# Design review: a minibinder for a Sphingomonas PepSY domain

## The starting interface

The target is a PepSY domain-containing protein from Sphingomonas, possibly a single domain of it, and the binder is a helical protein of 90 residues.

Target sequence: MNFDRAGWAAERGNYDGESRRGGMVAQLDDAGITVGAARETVRSLLGEPDSTGPAADIYFLGRSATGPSFETYRIDYDSAGKVRAARVQRS

Starting binder: SKKKRKAKIKKILRKYTKYPFKLVVWYEDKGKKAAKKLSKDLKAFLKLHEKGKGMTEDEFVDEIEKEYGDDPEKIEKMFKKMAKEVEKLD

A model of the two together, with the target as the first chain:
């Protein structure tokens, strides 16, 4: 199944509930979000992250259906700016 | 009514989700030691968020009311203040 980049981008800033991004995460590895991918490639595919740090980009995946929790897709980079880990995180 | 008041508080929680999200992500990135420098109010909210992870939304609203009182306008004012503080985090 092809990654829906436009659908992913349309969810940016949607903090009101469930996000379509959660259903898209399974396609990200095949789309090129893998260990060793450049940060530039991640940013080109996923657009501006919802939060960012020196070695991480974080994309909001929606609020939990229960409680205050939410899910994020967190991408950590090594010192060369290459993906070290990419995973769904419950926060 | 209690049901109507809770619905208002749920709407406020959803409206302001961005700021708890930013605060929690900041905390996960910076860790406990950096969090010691947060304001008392942000520290209290982090503890409340952690407590709420196993709760339903209704249960979490109860915890919000215990912490901040049950007046939706006062709760929204607290979130507006939180938003300003969170926007200053690095």
């Amino acid at each position: 199944m092809n990654f829906d980049r436009a659908g992913w981008a349309a969810e940016r800033g949607n903090y009101d509930g469930e996000s379509r991004r959660g259903g898209m995460v399974a396609q990200l590895d095949d789309a090129g979000i893998t260990v060793g991918a450049a940060r530039e490639t991640v940013r080109s595919l996923l657009g501006e992250p919802d939060s960012t740090g020196p070695a991480a980009d974080i994309y909001f995946l929606g609020r939990s259906a229960t409680g205050p929790s939410f899910e994020t897709y967190r991408i950590d980079y090594d010192s060369a700016g290459k993906v070290r880990a990419a995973r769904v995180q419950r926060s | 009514s209690k049901k109507k008041r809770k619905a208002k508080i749920k709407k406020i929680l959803r409206k302001y989700t961005k700021y708890p999200f930013k605060l929690v992500v900041w905390y996960e990135d910076k860790g406990k030691k950096a969090a010691k420098k947060l304001s008392k109010d942000l520290k209290a909210f982090l503890k409340l968020h952690e407590k709420g992870k196993g709760m339903t939304e209704d249960e979490f609203v109860d915890e919000i009311e215990k912490e901040y009182g049950d007046d939706p306008e006062k709760i929204e004012k607290m979130f507006k203040k939180m938003a300003k503080e969170v926007e200053k985090l690095d």

All structures and effects on binding here are a prediction model's informed guesses, and none has been measured.

The binder lays helix 1 across the target's sheet. Its Phe21 sits among target Tyr15, Asp50, Ile58, Phe60, Phe70 and Thr72, with binder Thr17, Lys18, Val24 and Val25 packed alongside. Further along, binder Glu28 hydrogen-bonds to the target's C-terminal Ser91, and binder Asp29 pairs with target Arg74. Binder His49, Met55, Glu57 and Phe60 meet the target loop running from Arg63 to Ser69. Every mutation below is in the binder.

## Helix 1 and the target's sheet

The first mutant, p.Arg14Glu with p.Val25Ala, comes out about level with the start in the prediction and is not kept. Glu14 removes a positive charge near target Arg63 but lies against the acidic Asp16. Ala25 gives up packing on target Ile58, and the binder's salt bridge to Arg74 disappears. Gains and losses may cancel.

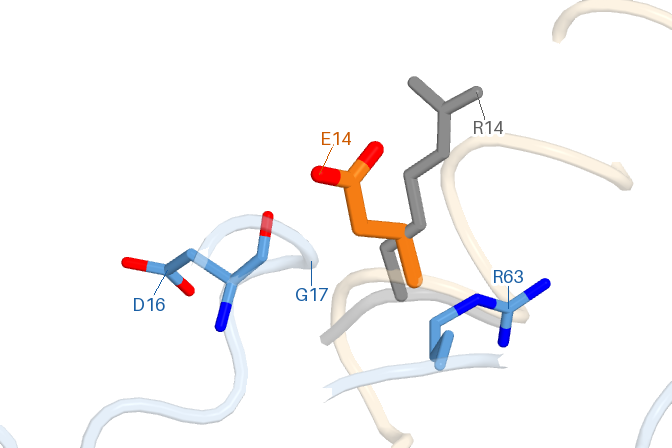
The p.Arg14Glu site beside target Asp16 and Arg63, with the old side chain gray, the new one orange and target residues blue. Dashes in these pictures mark polar contacts in a single prediction; a bond that most other predictions lack is treated as absent in the text.

Combining p.Phe21Leu, p.Glu57Ala and p.Ala83Ser makes the design less likely to bind, by the model, which cannot place it with confidence. The mutations remove the central aromatic ring and the acid paired with target Arg63, and either could matter. Position 83, in helix 5, had no consistent contact to lose.

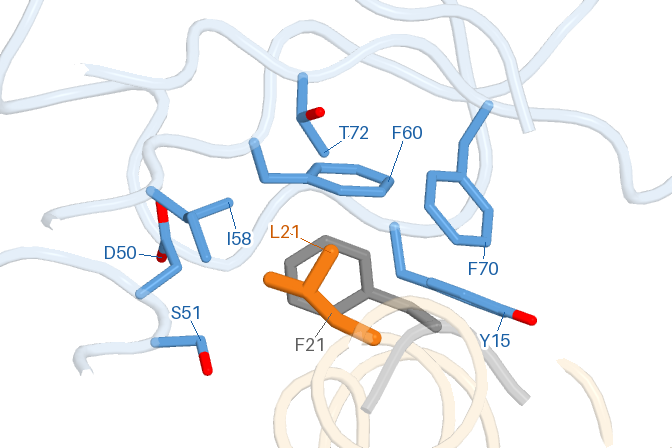
The p.Phe21Leu site with target Tyr15, Ile58, Phe60 and Phe70.

With p.Phe21Met and p.Val24Ile, the prediction is essentially unchanged, and the starting design stays. Met21 keeps the target's aromatic Tyr15, Phe60 and Phe70 but no longer packs on Asp50, Ile58 or Thr72. Ile24 holds target Phe70 and releases Ser91. A flexible, nonpolar chain seems an adequate substitute for the ring.

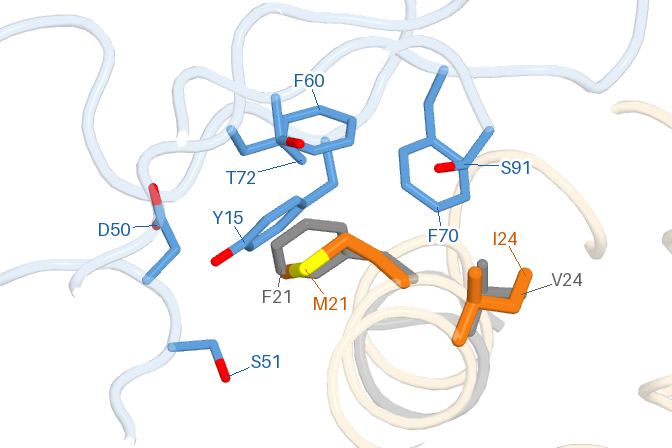
The p.Phe21Met and p.Val24Ile sites with target Tyr15, Phe60, Phe70 and Ser91.

Pairing p.Phe21Met with p.Lys53His puts the mutant far behind in the prediction. No reliable pose emerges. Since Met21 was just tolerated, suspicion falls on His53 in helix 3 or on the combination. The original lysine only grazes target Pro68, Ser69 and Ser91, so its contacts do not explain the drop.

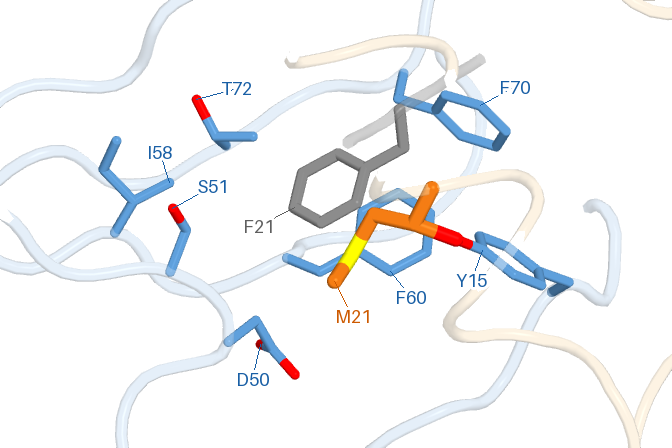
The p.Phe21Met site with target Tyr15, Asp50, Phe60 and Phe70.

The mutant carrying p.Phe21Leu and p.Lys53Glu is inferior by the score. Its placement is again uncertain, as with the earlier Leu21 mutant. Leucine may fit the aromatic patch poorly, but reversing the charge near the target's C-terminus could also be responsible.

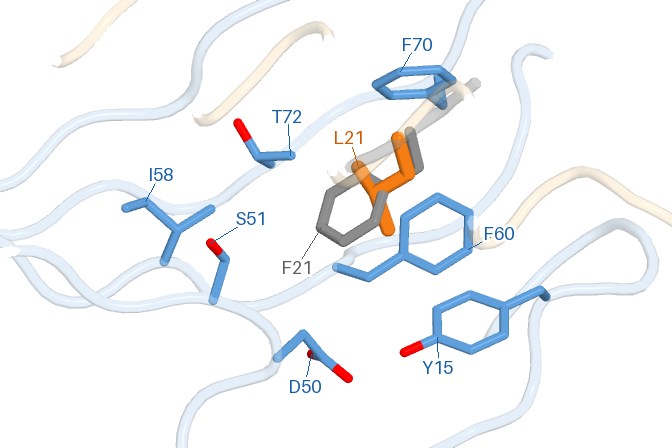
The p.Phe21Leu site with target Tyr15, Phe60, Phe70 and Thr72.

Together, p.Phe21Met and p.Asp29Met come out ahead in the prediction, and both enter the best design so far. Met21 again rests on the target's three aromatic rings. Met29 trades the Arg74 salt bridge for light contact around target Ser51 to Gly53. Binder Val25 gains target Phe70, and Lys53 replaces Val24 against Ser91. Comparison with the other Met21 mutants points toward Met29, perhaps because an exposed salt bridge is worth little in water.

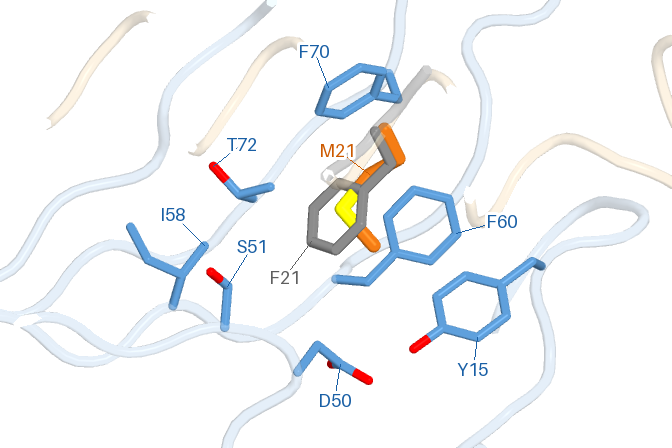
The p.Phe21Met site with target Tyr15, Ile58, Phe60 and Phe70.

## The Arg63 loop and Tyr15

Adding p.Arg14Phe, p.Lys53His and p.Phe60Tyr yields a mutant less likely to bind, by the model. Phe14 lies on target Asp16, a poor partner for a nonpolar ring. His53 and Tyr60 keep their predecessors' contacts with target Ser91 and Pro68. Binder Thr17 loses its Tyr15 backbone hydrogen bond and its packing on Arg63, while binder His49 leaves Pro68 for Ser91. The hold on the loop may be looser.

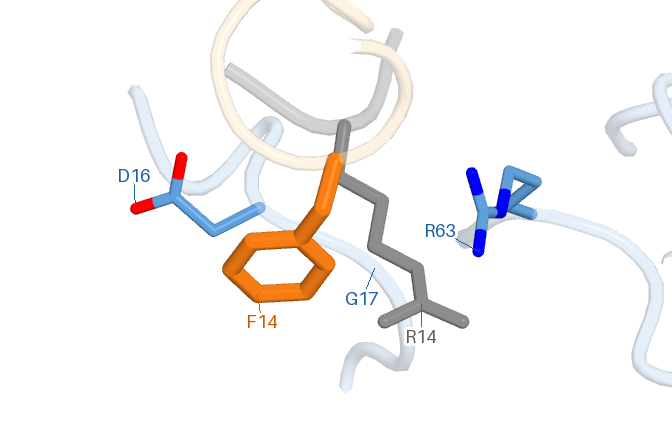
The p.Arg14Phe site with target Asp16, Gly17 and Arg63.

By the score, p.Met55Asp with p.Phe60Val is far inferior. The model finds no dependable arrangement. Met55, in a binder loop, had bonded to target Gly67 through its backbone, which aspartate could also do. Valine cannot supply the broad face that binder Phe60, in helix 4, offers target Pro68, making it the likelier culprit.

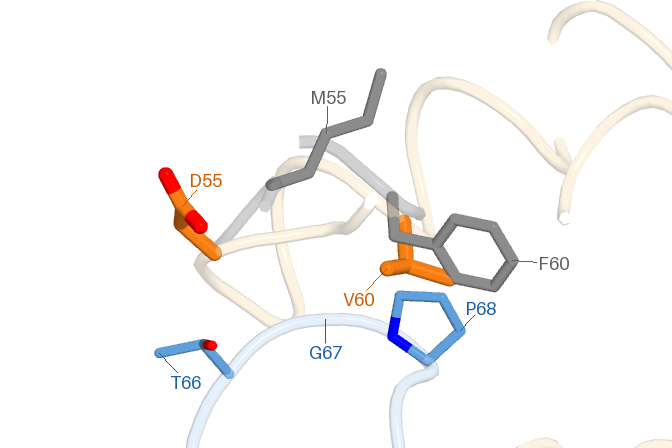
The p.Met55Asp and p.Phe60Val mutant laid onto the earlier design's pose, beside target Thr66, Gly67 and Pro68.

The pair p.Pro20Gln and p.Met21Val is superior by the score and is carried forward. Val21, though small, still reaches target Tyr15, Phe60 and Phe70. Gln20 has no regular contact, but replacing proline restores a backbone hydrogen-bond donor and may steady helix 1. Binder Glu57 gains a backbone bond to target Thr66, while those from binder Met55 to Gly67 and Thr17 to Tyr15 disappear.

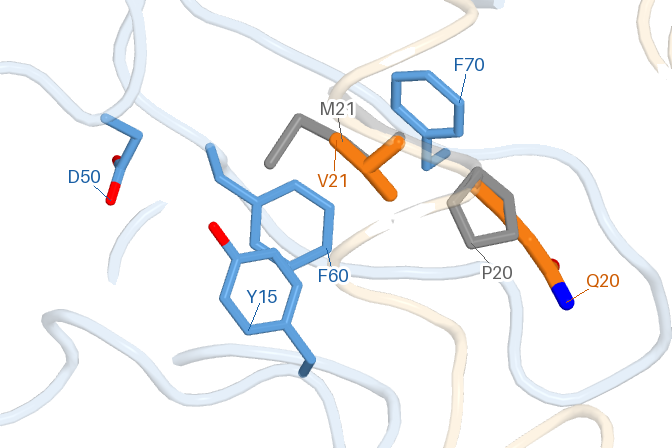
The p.Met21Val and p.Pro20Gln sites with target Tyr15, Phe60 and Phe70.

Introducing p.Lys18Ile and p.Phe60Tyr leaves the design behind in the prediction. Ile18 keeps target Tyr15 and adds Asp50, while Tyr60 stays on Pro68. Binder Gln20 and Thr17 pick up contacts, but Val21 loses target Tyr15, Val25 loses Phe70 and Met29 loses Thr52. That central packing may outweigh the additions.

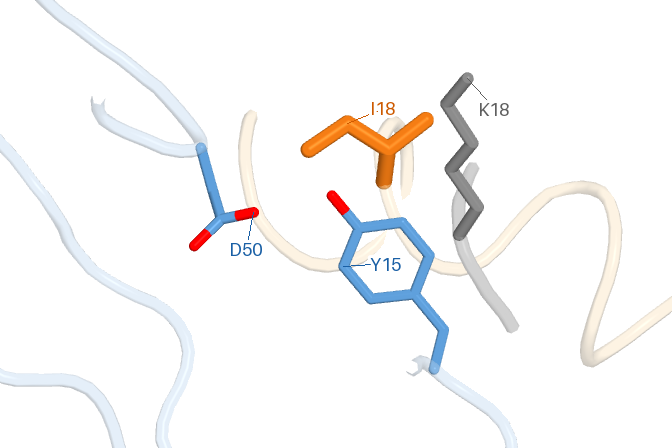
The p.Lys18Ile site with target Tyr15 and Asp50.

## Phe70 and the target's C-terminus

A mutant with p.Val24His and p.Ala35Lys is much less likely to bind, by the model. His24 still touches target Phe70, and binder Met29 gains Ala56, but binder Glu28 loses its hydrogen bond to Ser91. Lys35, in helix 2, has no steady contact. A bulky, polar ring probably suits this nonpolar spot poorly.

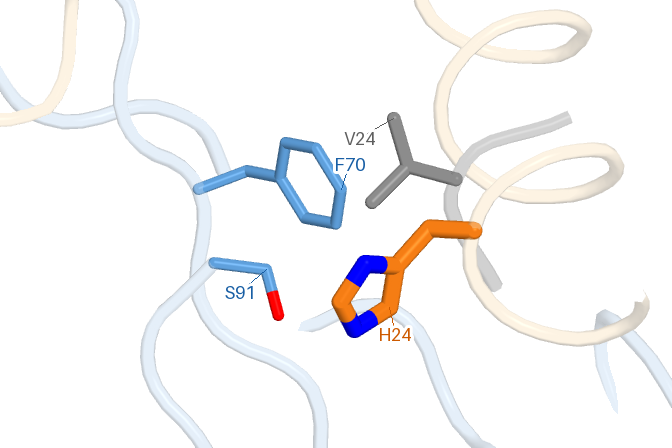
The p.Val24His site with target Phe70 and Ser91.

The combination of p.His49Asn and p.Lys53Leu is inferior by the score. The binder shifts, with Asn49 hydrogen-bonding to target Ser69, Phe70 and Ser91, and Leu53 lying against Ser69 and Arg90. Binder Thr17 and Gln20 now meet Phe70, but Val25 leaves target Ile58 and Phe70 for Asp50, and binder Glu57 loses its Arg63 salt bridge. The new polar contacts apparently do not repay the displacement.

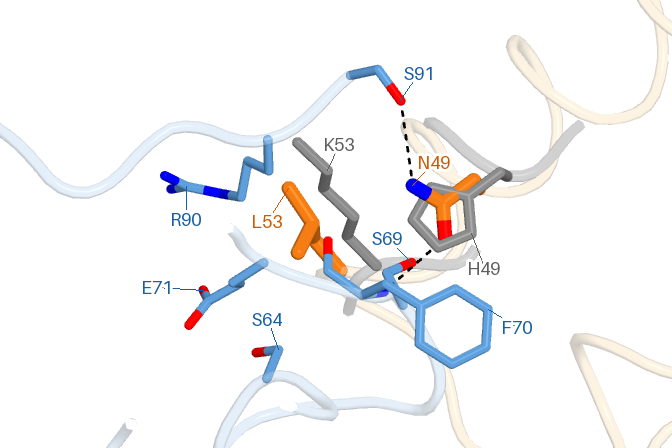
The p.Lys53Leu and p.His49Asn sites near target Ser69, Phe70, Arg90 and Ser91, with the old binder laid onto the new pose.

## The Thr66 turn and the length of helix 1

With p.Met55Asp and p.Glu57Leu, the binder is more likely to bind, by the model, and becomes the best design so far. Asp55, like methionine, only skims target Thr66 to Pro68. Leu57 keeps the backbone bond to Thr66 but surrenders the salt bridge to Arg63, which gains a hydrogen bond from binder Gln20. That arginine seems content with neutral partners. Asp55's acceptance here also strengthens the case against Val60.

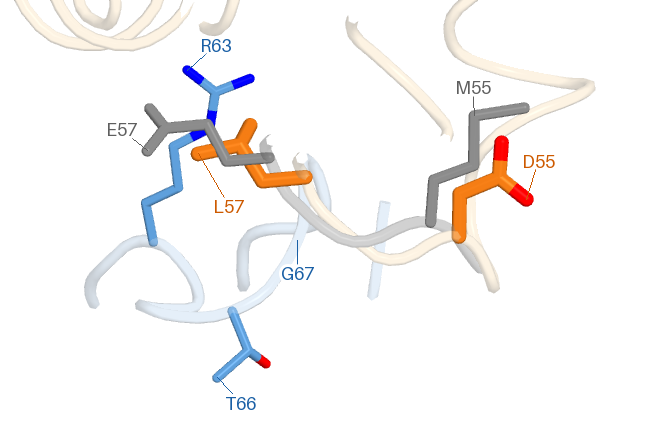
The p.Glu57Leu and p.Met55Asp sites with target Arg63, Thr66 and Gly67.

Next, p.Leu13Phe, p.Met29Asp and p.Asp55Met together fall far behind in the prediction. Phe13 packs on target Arg63 and Pro68, where leucine hardly reached Arg63. Asp29 exchanges target Thr52 for the old Arg74 salt bridge, and Met55 stays peripheral. Binder Gln20 gains Pro68 and Phe70, while His49 loses Ser91. Two mutations undo earlier accepted changes, so the ring at 13 cannot be judged alone.

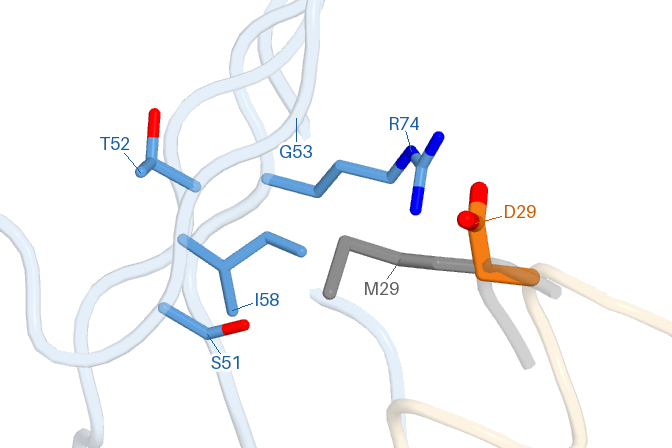
The p.Met29Asp site with target Thr52, Ile58 and Arg74.

The triple mutant p.Thr17Ala, p.Lys18Arg and p.Val25Leu is markedly inferior by the score. Ala17 loses threonine's hydrogen bond to target Arg63 and most of its packing there and on Tyr15. Arg18 stays on Tyr15, Leu25 spreads onto target Asp50 and Ser51, and binder Met29 gains Gly53 and Ala56. Losing threonine is a plausible cause, though leucine may also crowd the sheet.

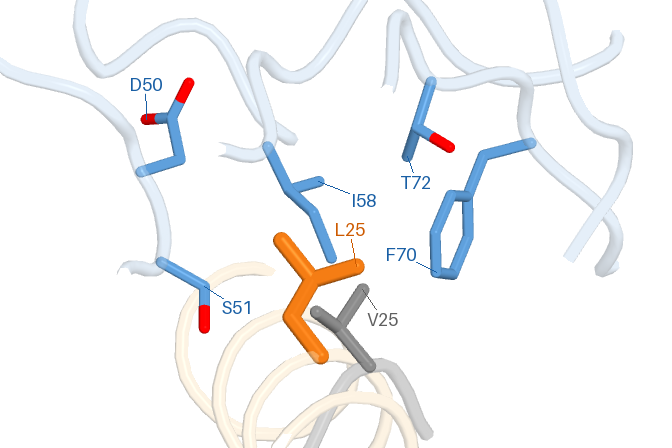
The p.Val25Leu site with target Asp50, Ser51, Ile58 and Phe70.

Making p.Arg14Ser and p.Gly52Ala leaves the design far less likely to bind, by the model. Position 14 goes from brushing target Ala65 to brushing Asp16, and position 52 remains at the fringe of Pro68. Such faint contacts do not account for the result.

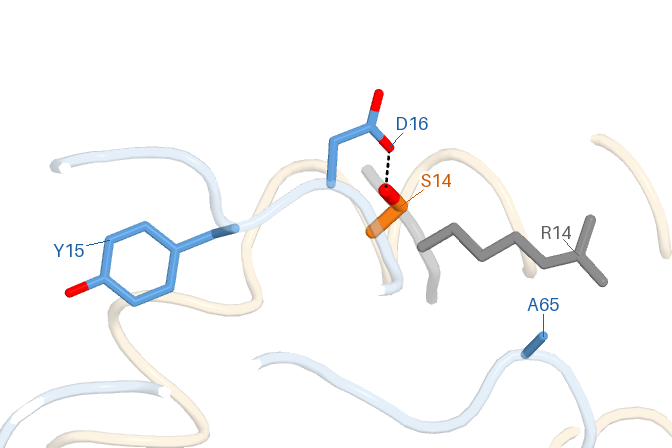
The p.Arg14Ser site with target Tyr15, Asp16 and Ala65.

## The rims at Ser91 and Arg63

The conservative pair p.Glu28Asp and p.Lys53Arg comes out behind in the prediction. The shorter Asp28 forms a salt bridge with target Arg74 in place of the hydrogen bond to Ser91, and Arg53 retains only a glancing contact with that serine. Both loosen the hold on the target's C-terminus, which may matter more than the new charge pair.

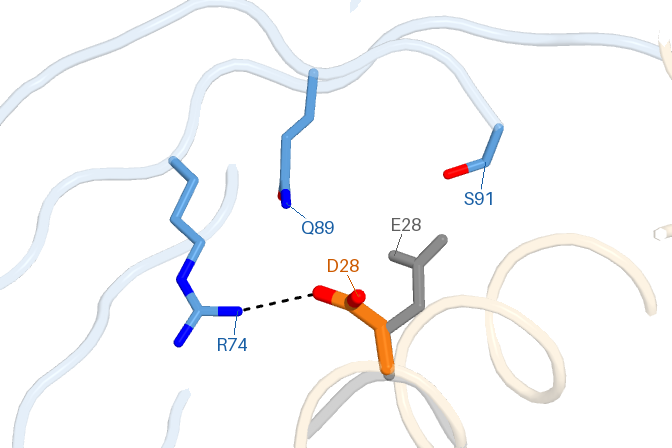
The p.Glu28Asp site with target Arg74, Gln89 and Ser91.

A mutant bearing p.Leu13Tyr, p.Val24Ile and p.Ala35Lys is superior by the score, and all three are kept. Tyr13 packs on target Arg63 and Pro68 and hydrogen-bonds to the arginine, which phenylalanine's ring could not do. Ile24 stays on target Phe70, and Lys35 still lacks a steady contact. Binder His49 regains Pro68 as Lys53 eases off Ser91. Tyrosine is the most obvious contributor, although it is not tested alone.

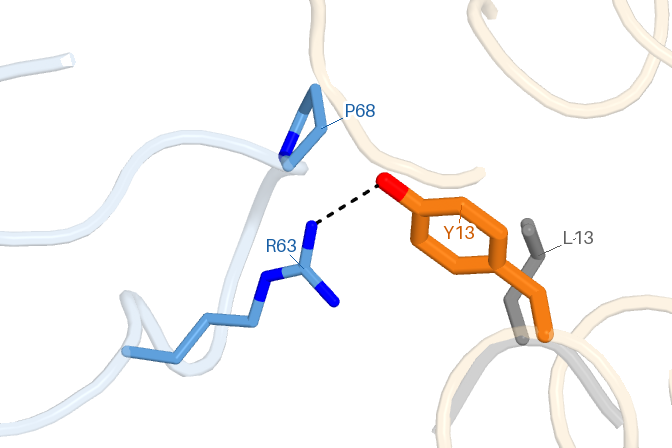
The p.Leu13Tyr site with target Arg63 and Pro68.

With p.Lys18Ala and p.Lys53Met, the mutant lands far behind in the prediction. Ala18 still touches target Tyr15, and Met53 packs on Ser91, so no lost contact explains the result. Alanine offers the ring less surface, and removing both positive charges could also play a part.

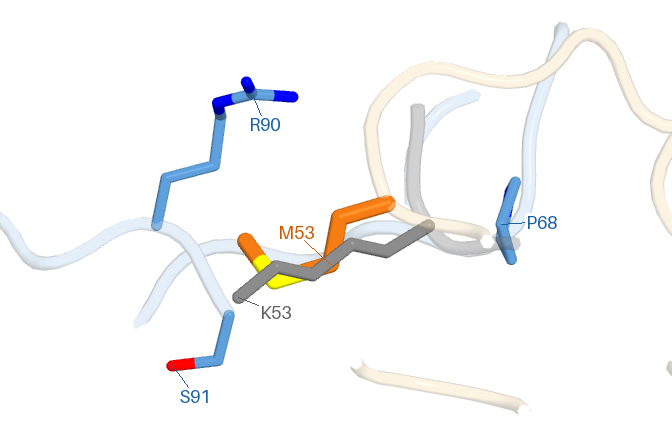
The p.Lys53Met site with target Pro68, Arg90 and Ser91.

## What the target asks of a binder

The overall best design carries p.Leu13Tyr, p.Pro20Gln, p.Phe21Val, p.Val24Ile, p.Asp29Met, p.Ala35Lys, p.Met55Asp and p.Glu57Leu. It is far more likely to bind than the start, by the model, and its interface is confidently predicted.

Final binder: SKKKRKAKIKKIYRKYTKYQVKLIVWYEMKGKKAKKKLSKDLKAFLKLHEKGKGDTLDEFVDEIEKEYGDDPEKIEKMFKKMAKEVEKLD

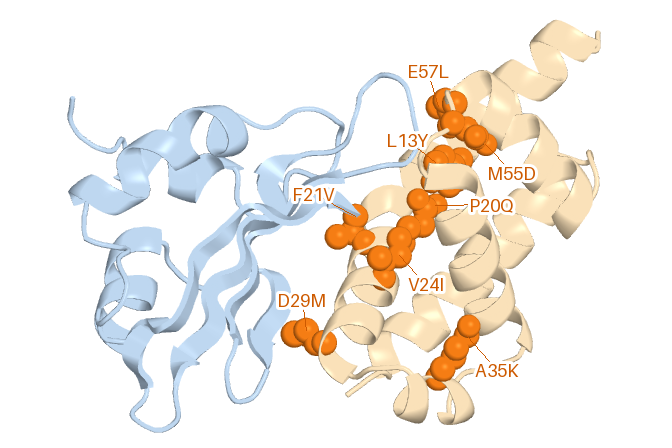
The whole final complex, with the target pale blue, the binder pale orange and side chains that differ from the start as orange spheres.

Because the mutations come in groups, each preference is an inference. The predictions favor a nonpolar stripe on helix 1, with binder Val21, Ile24 and Val25 covering target Tyr15, Ile58, Phe60 and Phe70, and Met29 extending to Thr52. Position 21 does not need a ring.

Around target Arg63, they favor neutral hydrogen-bonding side chains: binder Tyr13, Thr17 and Gln20. Binder Arg14 also bonds to the backbone of target Ser64, Ala65 and Gly67 in the final model, despite the like charge nearby. Target Pro68 is best met by rings, here binder Tyr13, His49 and Phe60, while Leu57 holds Thr66 through its backbone. Binder Glu28 has the length to reach target Ser91.

The predictions favor keeping binder Lys18 and Lys53, since every mutant that replaces either falls behind. They discourage leucine at binder position 21, histidine at 24, alanine at 17, and valine or tyrosine at 60. They also give no reason to pursue salt bridges with target Arg63 or Arg74 at the expense of nonpolar packing or the bond to Ser91.